The target was a GntR family transcriptional regulator.

Target sequence: MIDPDDSPKTGTHSGTQTDPVAGPQTGPQGNSAYRQMLSEIREGSLLPGDRLRETELAQRLGVSRTPVREAIRQLEADGLVAHVPRTGATVRRLDYPEVMELYEMRAVLEGTAARLAARAASDIELEELAALHDRLAATGDPKEAARLNRVFHATLLDAAKNRFLSKSMGSLQKAMMILGPTMLSDSARAEAADDEHRRVLDAMAARDGAAAEAAMRAHIEASQRLRIRTLRERERGTEDDE

Starting minibinder sequence: GFSPDSFDPDAELTPDEKQFVFNFILYVIGQQYEEDRAANPDGDPARRAAIEAQFARRLRALLRFKERFLS

Predicted starting complex, target first:
């Protein structure tokens, strides 16, 4: 069966969009298919191990196959997609050691962000963080909780006022999308996370950088333990633990 | 650059930006190591061993992160 939607064919891996320098299909920021697929990975609509079928994605996203092919190549460059022989492009899965290593990097960078923010945040920024925490603690919707959690950590990072840290966290945030959505649907974990965020905020209000860093590291370590437990439960296939 | 008001894990890093990110994270790990050592001036052997083990774990994690996400 011949698919004419790709005509004229390019001689490159990404099609003709990488050869011409014109149009919105050039560059990663202009590729709406890339942005939509990235959002789906972040939200869990595309899960680790899912195959990325160009025709299916093009139809679902309402675009031709060329921007989908470009998006897949960009996601491969980001480390979010792997090419599996005979299967094709798939959303990358992290193995257990990779998850552990990623959480070590989270502890280092998010701890540093809290330390710097404790010294650099204005009182207004501290009030914003407290308000975000209150909204996060009050919501019963796991999707809204995950979104507010991301906004809380991003606002804290901005309050650290260090562009080297911001660039480094940007690369870490992409890698964290492979982990999947934040695990705040368990009410006991959500309450524990609220307490952990409060300890970070209290240390920041006290302008105690070392305490803020330690509180954030403890929070990341608690998140790591839950993630590892959940991965083990999936391997056993137990439904009663859900 | 990175926009702090956006959760957009945005545009692909250039090779120079990838090297910069690696060097910055290495610097942070080194600074925390030096601070932890300075906070252990009497040299408690168990505390010293824990500090060294954490430093080694962080360096290994950074090298694997570079290999998978900054290469």
């Amino acid at each position: 069966m011949i698919d004419p939607d790709d005509s004229p064919k390019t001689g490159t891996h990404s099609g003709t969009q990488t050869d011409p320098v014109a149009g919105p299909q050039t560059g990663p920021q202009g590729n709406s298919a890339y942005r939509q697929m990235l959002s789906e990975i972040r939200e869990g609509s595309l899960l680790p191990g899912d195959r990325l079928r160009e025709t299916e994605l093009a139809q679902r996203l309402g675009v031709s196959r060329t921007p989908v092919r470009e998006a897949i190549r960009q996601l491969e460059a980001d480390g979010l997609v792997a090419h599996v022989p005979r299967t094709g492009a798939t959303v990358r899965r992290l193995d257990y050691p990779e998850v552990m290593e990623l959480y070590e990097m989270r502890a280092v960078l998010e701890g540093t962000a809290a330390r710097l923010a404790a010294r650099a945040a204005s009182d207004i920024e501290l009030e914003e963080l407290a308000a975000l925490h209150d909204r996060l603690a009050a919501t019963g919707d796991p999707k809204e909780a995950a979104r507010l959690n991301r906004v809380f950590h991003a606002t804290l990072l901005d309050a650290a006022k260090n562009r080297f840290l911001s660039k480094s966290m940007g690369s870490l945030q992409k890698a964290m999308m492979i982990l999947g959505p934040t695990m705040l649907s368990d009410s006991a974990r959500a309450e524990a996370a609220d307490d952990e965020h409060r300890r970070v905020l209290d240390a920041m209000a006290a302008r105690d950088g070392a305490a803020a860093e330690a509180a954030m590291r403890a929070h990341i370590e608690a998140s790591q333990r839950l993630r590892i437990r959940t991965l083990r439960e999936r391997e056993r296939g137990t439904e009663d633990d859900e | 650059g990175f926009s702090p008001d956006s959760f957009d894990p945005d545009a692909e890093l250039t090779p120079d930006e990838k090297q910069f990110v690696f060097n910055f994270i290495l610097y942070v790990i080194g600074q925390q190591y030096e601070e932890d050592r300075a906070a252990n001036p009497d040299g408690d052997p168990a505390r010293r061993a824990a500090i060294e083990a954490q430093f080694a774990r962080r360096l290994r994690a950074l090298l694997r992160f570079k290999e998978r996400f900054l290469s």

No binding was measured, and every structure and outcome described here is a prediction.

In the first trial, the binder swap p.Phe24Asp sharply decreased predicted affinity. Phe24, in the binder's first helix, had rested against target Phe164 and Leu165, whereas the aspartate variant could not be placed reliably on the target. A short, charged side chain probably could not cover this nonpolar patch and would be costly to bury. The starting sequence remained the working design.

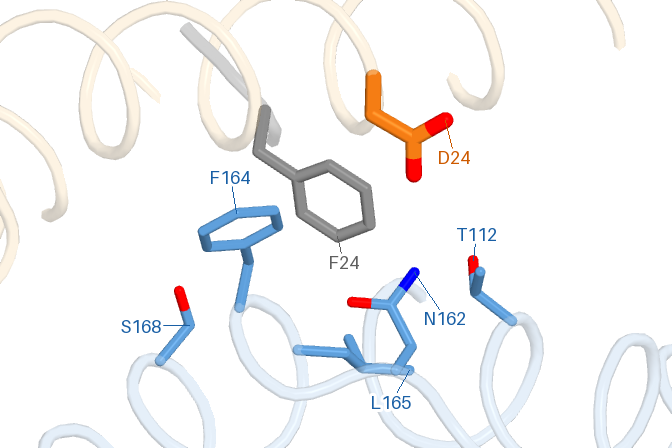
The p.Phe24Asp swap, with the old side chain in gray, the new one in orange and target residues, including Phe164 and Leu165, in blue. These views use one predicted model apiece and draw its polar contacts as dashes; the text counts only contacts that most of the models share.

The paired swaps p.Asp5Gly and p.Phe7Tyr left predicted affinity about the same and were not kept. Both lay in the binder's N-terminal loop, where Asp5 had no stable partner and Phe7 only grazed target Arg42. The binder shifted, but neither new residue formed a lasting contact.

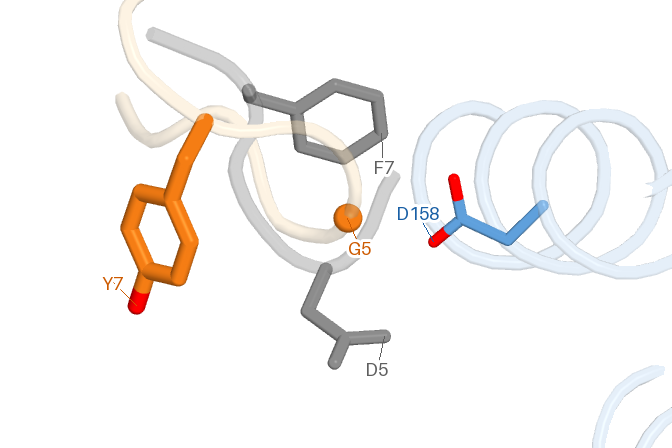
The p.Phe7Tyr and p.Asp5Gly swaps with target Asp158, the earlier binder superimposed on the new pose.

With p.Arg58Met, the design was a poorer predicted binder. Methionine preserved this second-helix position's packing against target Val108 and removed a positive charge near target Arg217, which might have seemed helpful. However, the binder moved: its Val28 and Phe65 lost target Thr112 and Leu102, respectively, while its Ala61 gained target Met105. The lost packing may have contributed, but the contacts did not clearly explain the result.

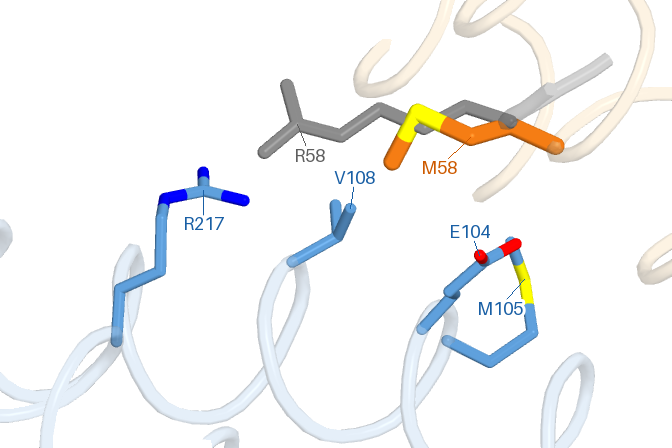
The p.Arg58Met swap beside target Glu104, Met105, Val108 and Arg217.

The calculation was indifferent to p.Asp5Ala. Neither aspartate nor alanine engaged the target consistently from this loop position. The pose changed and binder Phe65 separated from target Leu102 at no evident cost, and the working design stayed as it was.

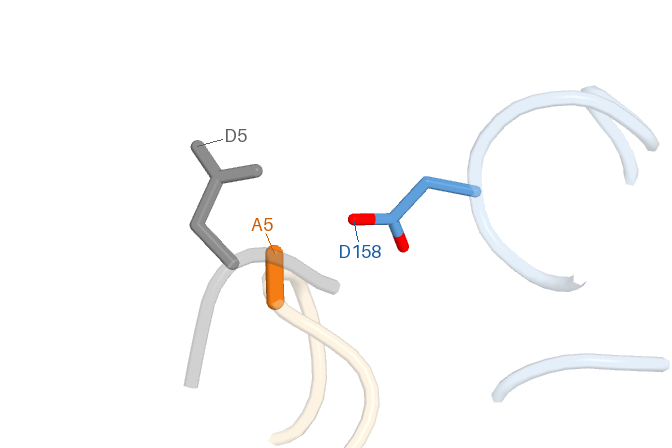
The p.Asp5Ala swap, shown with target Asp158.

The next swap, p.Phe24Asn, was strongly disfavored by the calculation. It removed the ring that had lain against target Phe164 and Leu165, and no dependable binding pose emerged. Because neutral asparagine fared like aspartate, the loss of a large hydrophobic side chain was a likelier explanation than charge alone.

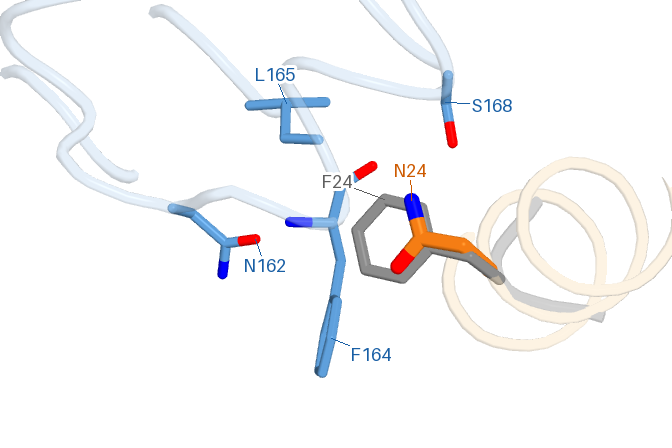
The p.Phe24Asn variant superimposed on the earlier pose, with target Asn162, Phe164, Leu165 and Ser168.

Predicted affinity decreased greatly with p.Phe65Asp. From the binder's second helix, Phe65 had nestled among target Leu102, Met105, Ser171 and Leu172; with aspartate, the binder's placement became uncertain. This largely hydrophobic site presumably offered a carboxylate little compensation for giving up its surrounding water.

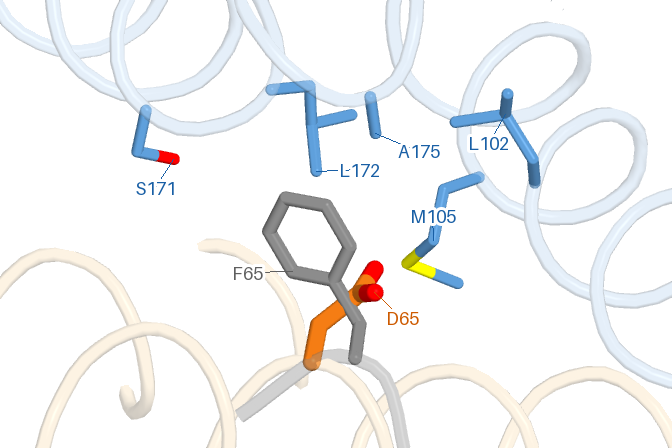
The p.Phe65Asp swap among target Leu102, Met105, Ser171, Leu172 and Ala175.

Introducing p.Pro9Gly made no appreciable difference to predicted affinity. The loop proline had leaned on target Leu38, while glycine only brushed target Lys174 in an altered pose that also parted binder Phe65 from target Leu102. The proline's contact thus appeared dispensable in this background, although the swap was not adopted.

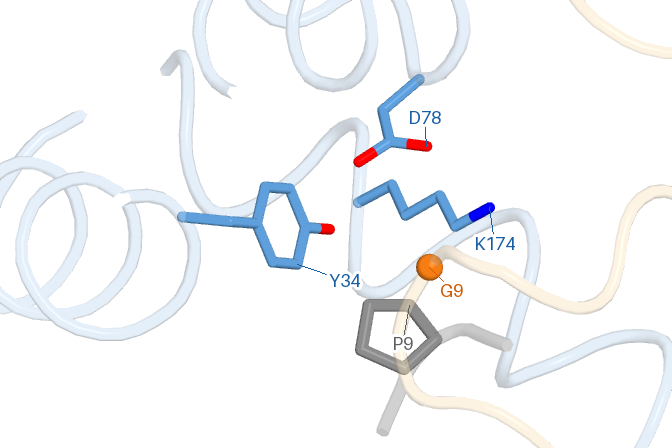
The p.Pro9Gly swap with target Tyr34, Asp78 and Lys174, the earlier binder overlaid on the new pose.

Together, p.Pro4Phe and p.Ala46Asp gave a comparable predicted binder and were set aside. Neither the loop position 4 nor the second-helix position 46 held a persistent target contact before or after. As the binder resettled, its Ala61 reached target Met105, its Val28 left target Thr112, and its Phe65 left target Leu102 and Met105. Similar changes had accompanied p.Arg58Met, further weakening them as an explanation for that outcome.

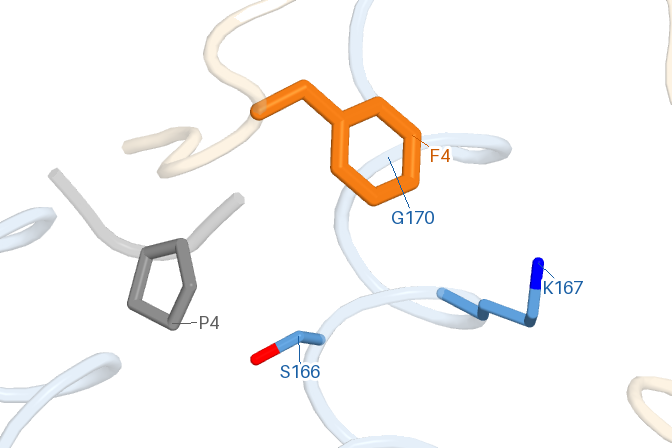
The p.Pro4Phe swap with target Ser166, Lys167 and Gly170, the earlier binder aligned to the new pose.

A trial combining p.Pro9Leu and p.Glu35Asp was essentially neutral in the calculation. Leucine maintained the loop's nonpolar contact with target Leu38. In the first helix, the shorter aspartate kept the salt bridge to target Arg115 and no longer approached the like-charged target Glu213. Any benefit went undetected in a shifted pose where binder Phe65 again lost target Leu102, and the starting sequence was retained.

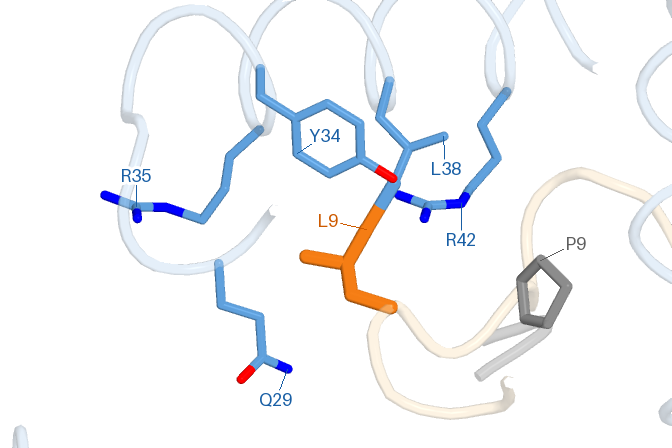
The p.Pro9Leu swap with target Tyr34, Arg35, Leu38 and Arg42, the earlier binder superimposed on the new pose.

The swap p.Leu13Glu increased predicted affinity and was carried into the working design. Leu13, in the loop preceding the first helix, had scarcely met target Ser171, whereas glutamate formed a hydrogen bond to it. A carboxylate can accept a bond from a serine hydroxyl, which plausibly made it the better partner. The accompanying movement may also have helped, bringing binder Ala61 against target Met105 and drawing binder Glu35 away from target Glu213.

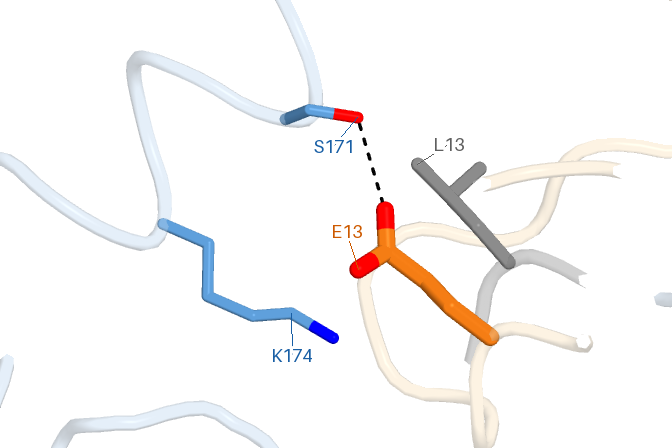
The p.Leu13Glu swap beside target Ser171 and Lys174.

Against this new working design, p.Phe7Glu with p.Phe65Trp was expected to reduce affinity. Binder Phe7 now lay along target Lys167, a contact that glutamate lost despite its complementary charge. In a changed pose, Trp65 retained target Leu102, Met105 and Leu172 but exchanged Ser171 for Ala175. Either the lost loop contact or the bulkier ring could have been responsible.

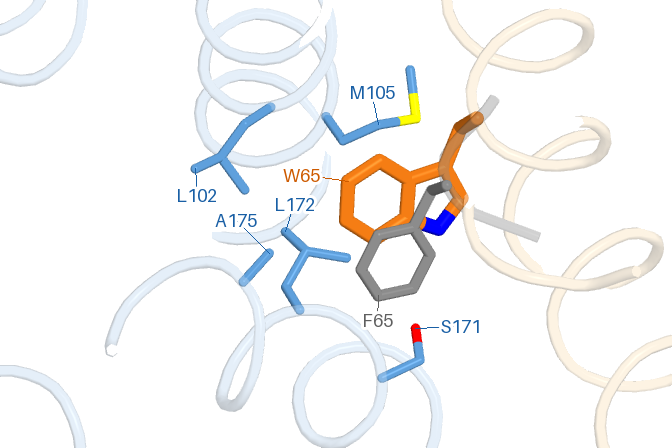
The p.Phe65Trp swap among target Leu102, Met105, Ser171, Leu172 and Ala175.

The calculation disfavored the loop pair p.Phe7Trp and p.Asp10Leu. Tryptophan gave up the packing against target Lys167 and merely skimmed target Gly170. Leucine replaced a salt bridge to target Arg42 with nonpolar contact to target Tyr34, and binder Ile25 lost target Met105. The new contacts apparently did not repay these losses, though neither swap was assessed alone.

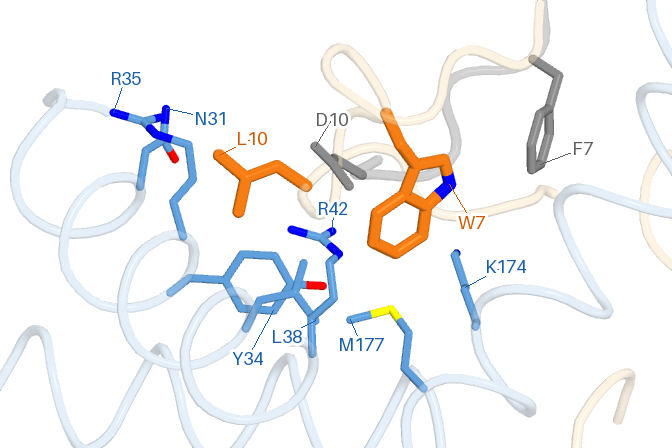
The p.Asp10Leu and p.Phe7Trp swaps with target residues including Tyr34, Arg35 and Arg42, the earlier binder overlaid on the new pose.

The variant carrying p.Ala61Ile was a poorer predicted binder. Isoleucine met the same target residues as alanine, namely Glu101, Glu104 and Met105. Elsewhere, however, binder Phe20, Ile29 and Leu62 lost their respective contacts with target Phe164, Val108 and Met105. The larger, branched side chain may have acted as a wedge where the second helix approached the target closely.

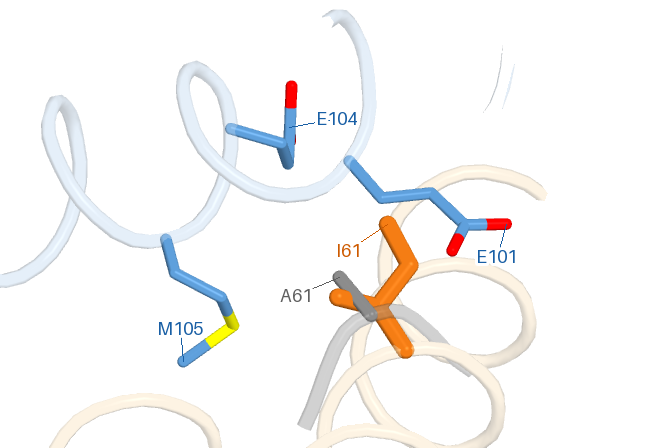
The p.Ala61Ile swap facing target Glu101, Glu104 and Met105.

Predicted affinity held roughly steady with p.Arg68Lys. Near the end of the second helix, arginine had packed against target Arg92 and Glu98 and formed salt bridges with target Glu98 and Glu101. Lysine kept only the Glu98 bridge and the proximity to positively charged Arg92, while binder Ile25 lost target Met105. A positive charge reaching Glu98 may have sufficed, but the working design kept arginine.

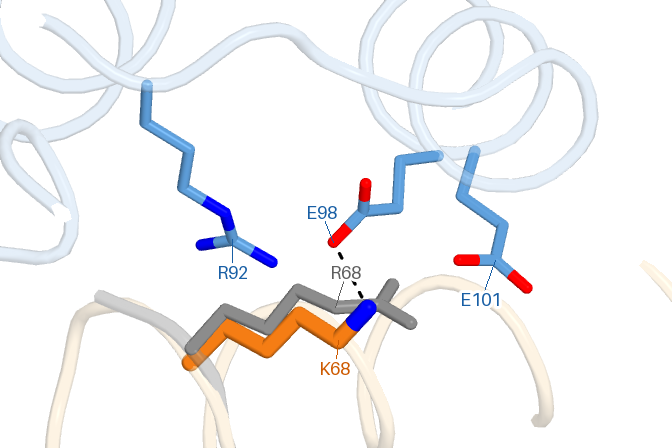
The p.Arg68Lys swap with target Arg92, Glu98 and Glu101.

When p.Pro9Gly was repeated in the working design containing Glu13, predicted affinity decreased. Proline had made only glancing contact with target Leu38 and Lys174, and glycine made none that persisted. The binder also shifted, separating its Ala61 from target Met105. Since the same swap had been neutral earlier, proline's rigidity may have mattered only in the loop arrangement that accompanied Glu13.

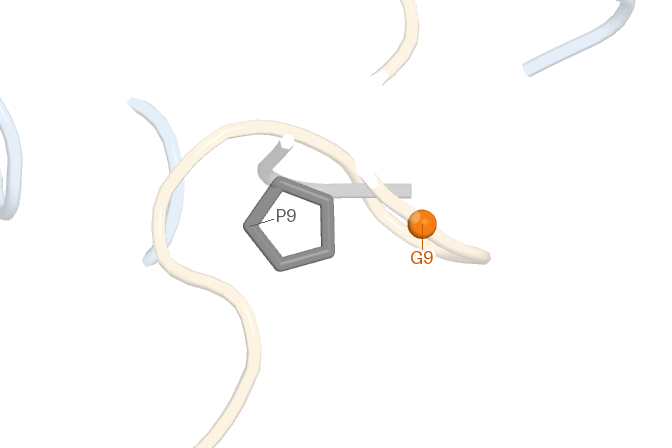
The p.Pro9Gly swap, with the earlier binder aligned to the new pose.

The swap p.Gln32Ile was expected to enhance affinity and joined the working design. In the first helix, glutamine had lightly touched target Arg115 and Glu213, while isoleucine made similarly faint contacts with target Val108, Thr112, Glu213 and Arg217. It may have extended the helix's hydrophobic face toward Val108, though such marginal contacts supported only a tentative explanation.

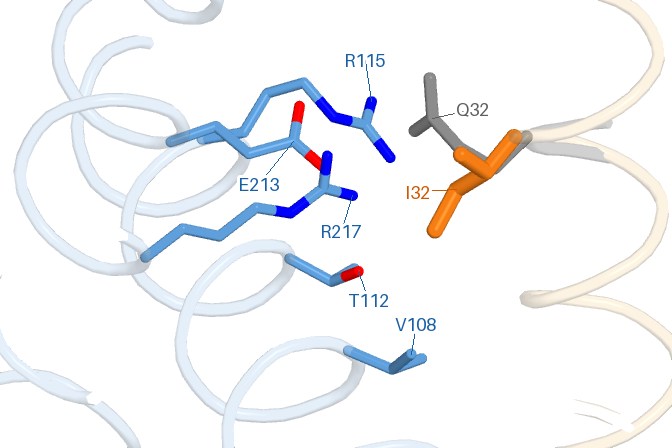
The p.Gln32Ile swap with target Val108, Thr112, Arg115, Glu213 and Arg217.

The combination of p.Glu12Pro and p.Arg64Gly was favored by the calculation, and both swaps were kept. Binder Glu12 had hardly reached target Gln74 and Lys174, whereas proline settled against target Asn31, Tyr34 and Gln74. In the same loop, Pro4 and Asp5 gained contact with target Arg163, and the Pro9 backbone formed a hydrogen bond to target Lys174. In the second helix, glycine surrendered arginine's packing and salt bridge with target Glu101. A stiffer, better-seated loop may have outweighed that loss, but the swaps' separate contributions remained unresolved.

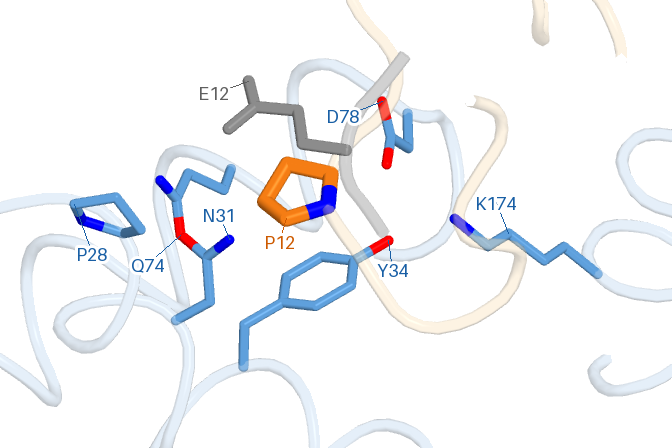
The p.Glu12Pro swap with target residues including Asn31, Tyr34, Gln74 and Lys174.

The best design overall carried p.Glu12Pro, p.Leu13Glu, p.Gln32Ile and p.Arg64Gly, and was a far better predicted binder than the starting sequence.

Final sequence: GFSPDSFDPDAPETPDEKQFVFNFILYVIGQIYEEDRAANPDGDPARRAAIEAQFARRLRALLGFKERFLS

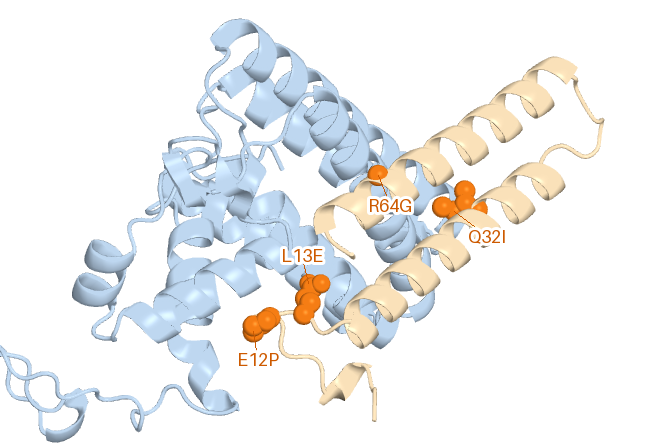
The whole final complex, with the target in pale blue, the binder in pale orange and side chains that differ from the start as orange spheres.

Taken together, the predictions favored large hydrophobic side chains at binder positions 24 and 65, with phenylalanine covering target Phe164 and Leu165 at the former and target Leu102, Met105 and Leu172 at the latter. Binder Ile25, Val28, Ile29 and Leu62, which were never varied, continued this nonpolar surface across target Met105, Val108, Leu109 and Thr112. Around it, the calculation preferred isoleucine to glutamine at binder position 32, small alanine to isoleucine at 61, and arginine to methionine at 58. Either arginine or lysine served at 68, opposite target Glu98.

In the binder's loop, the predictions favored glutamate at 13, which in the final model hydrogen-bonded to target Ser171 and formed a salt bridge with target Lys174. They also favored keeping Pro9 once Glu13 was present, and Pro12 in combination with Gly64. Evidence for retaining binder Phe7 against target Lys167 and binder Asp10 against target Arg42 came only from paired swaps. The changes most clearly to be avoided, according to the calculation, were small polar or acidic replacements for the aromatic anchors: aspartate or asparagine at binder position 24, and aspartate at 65.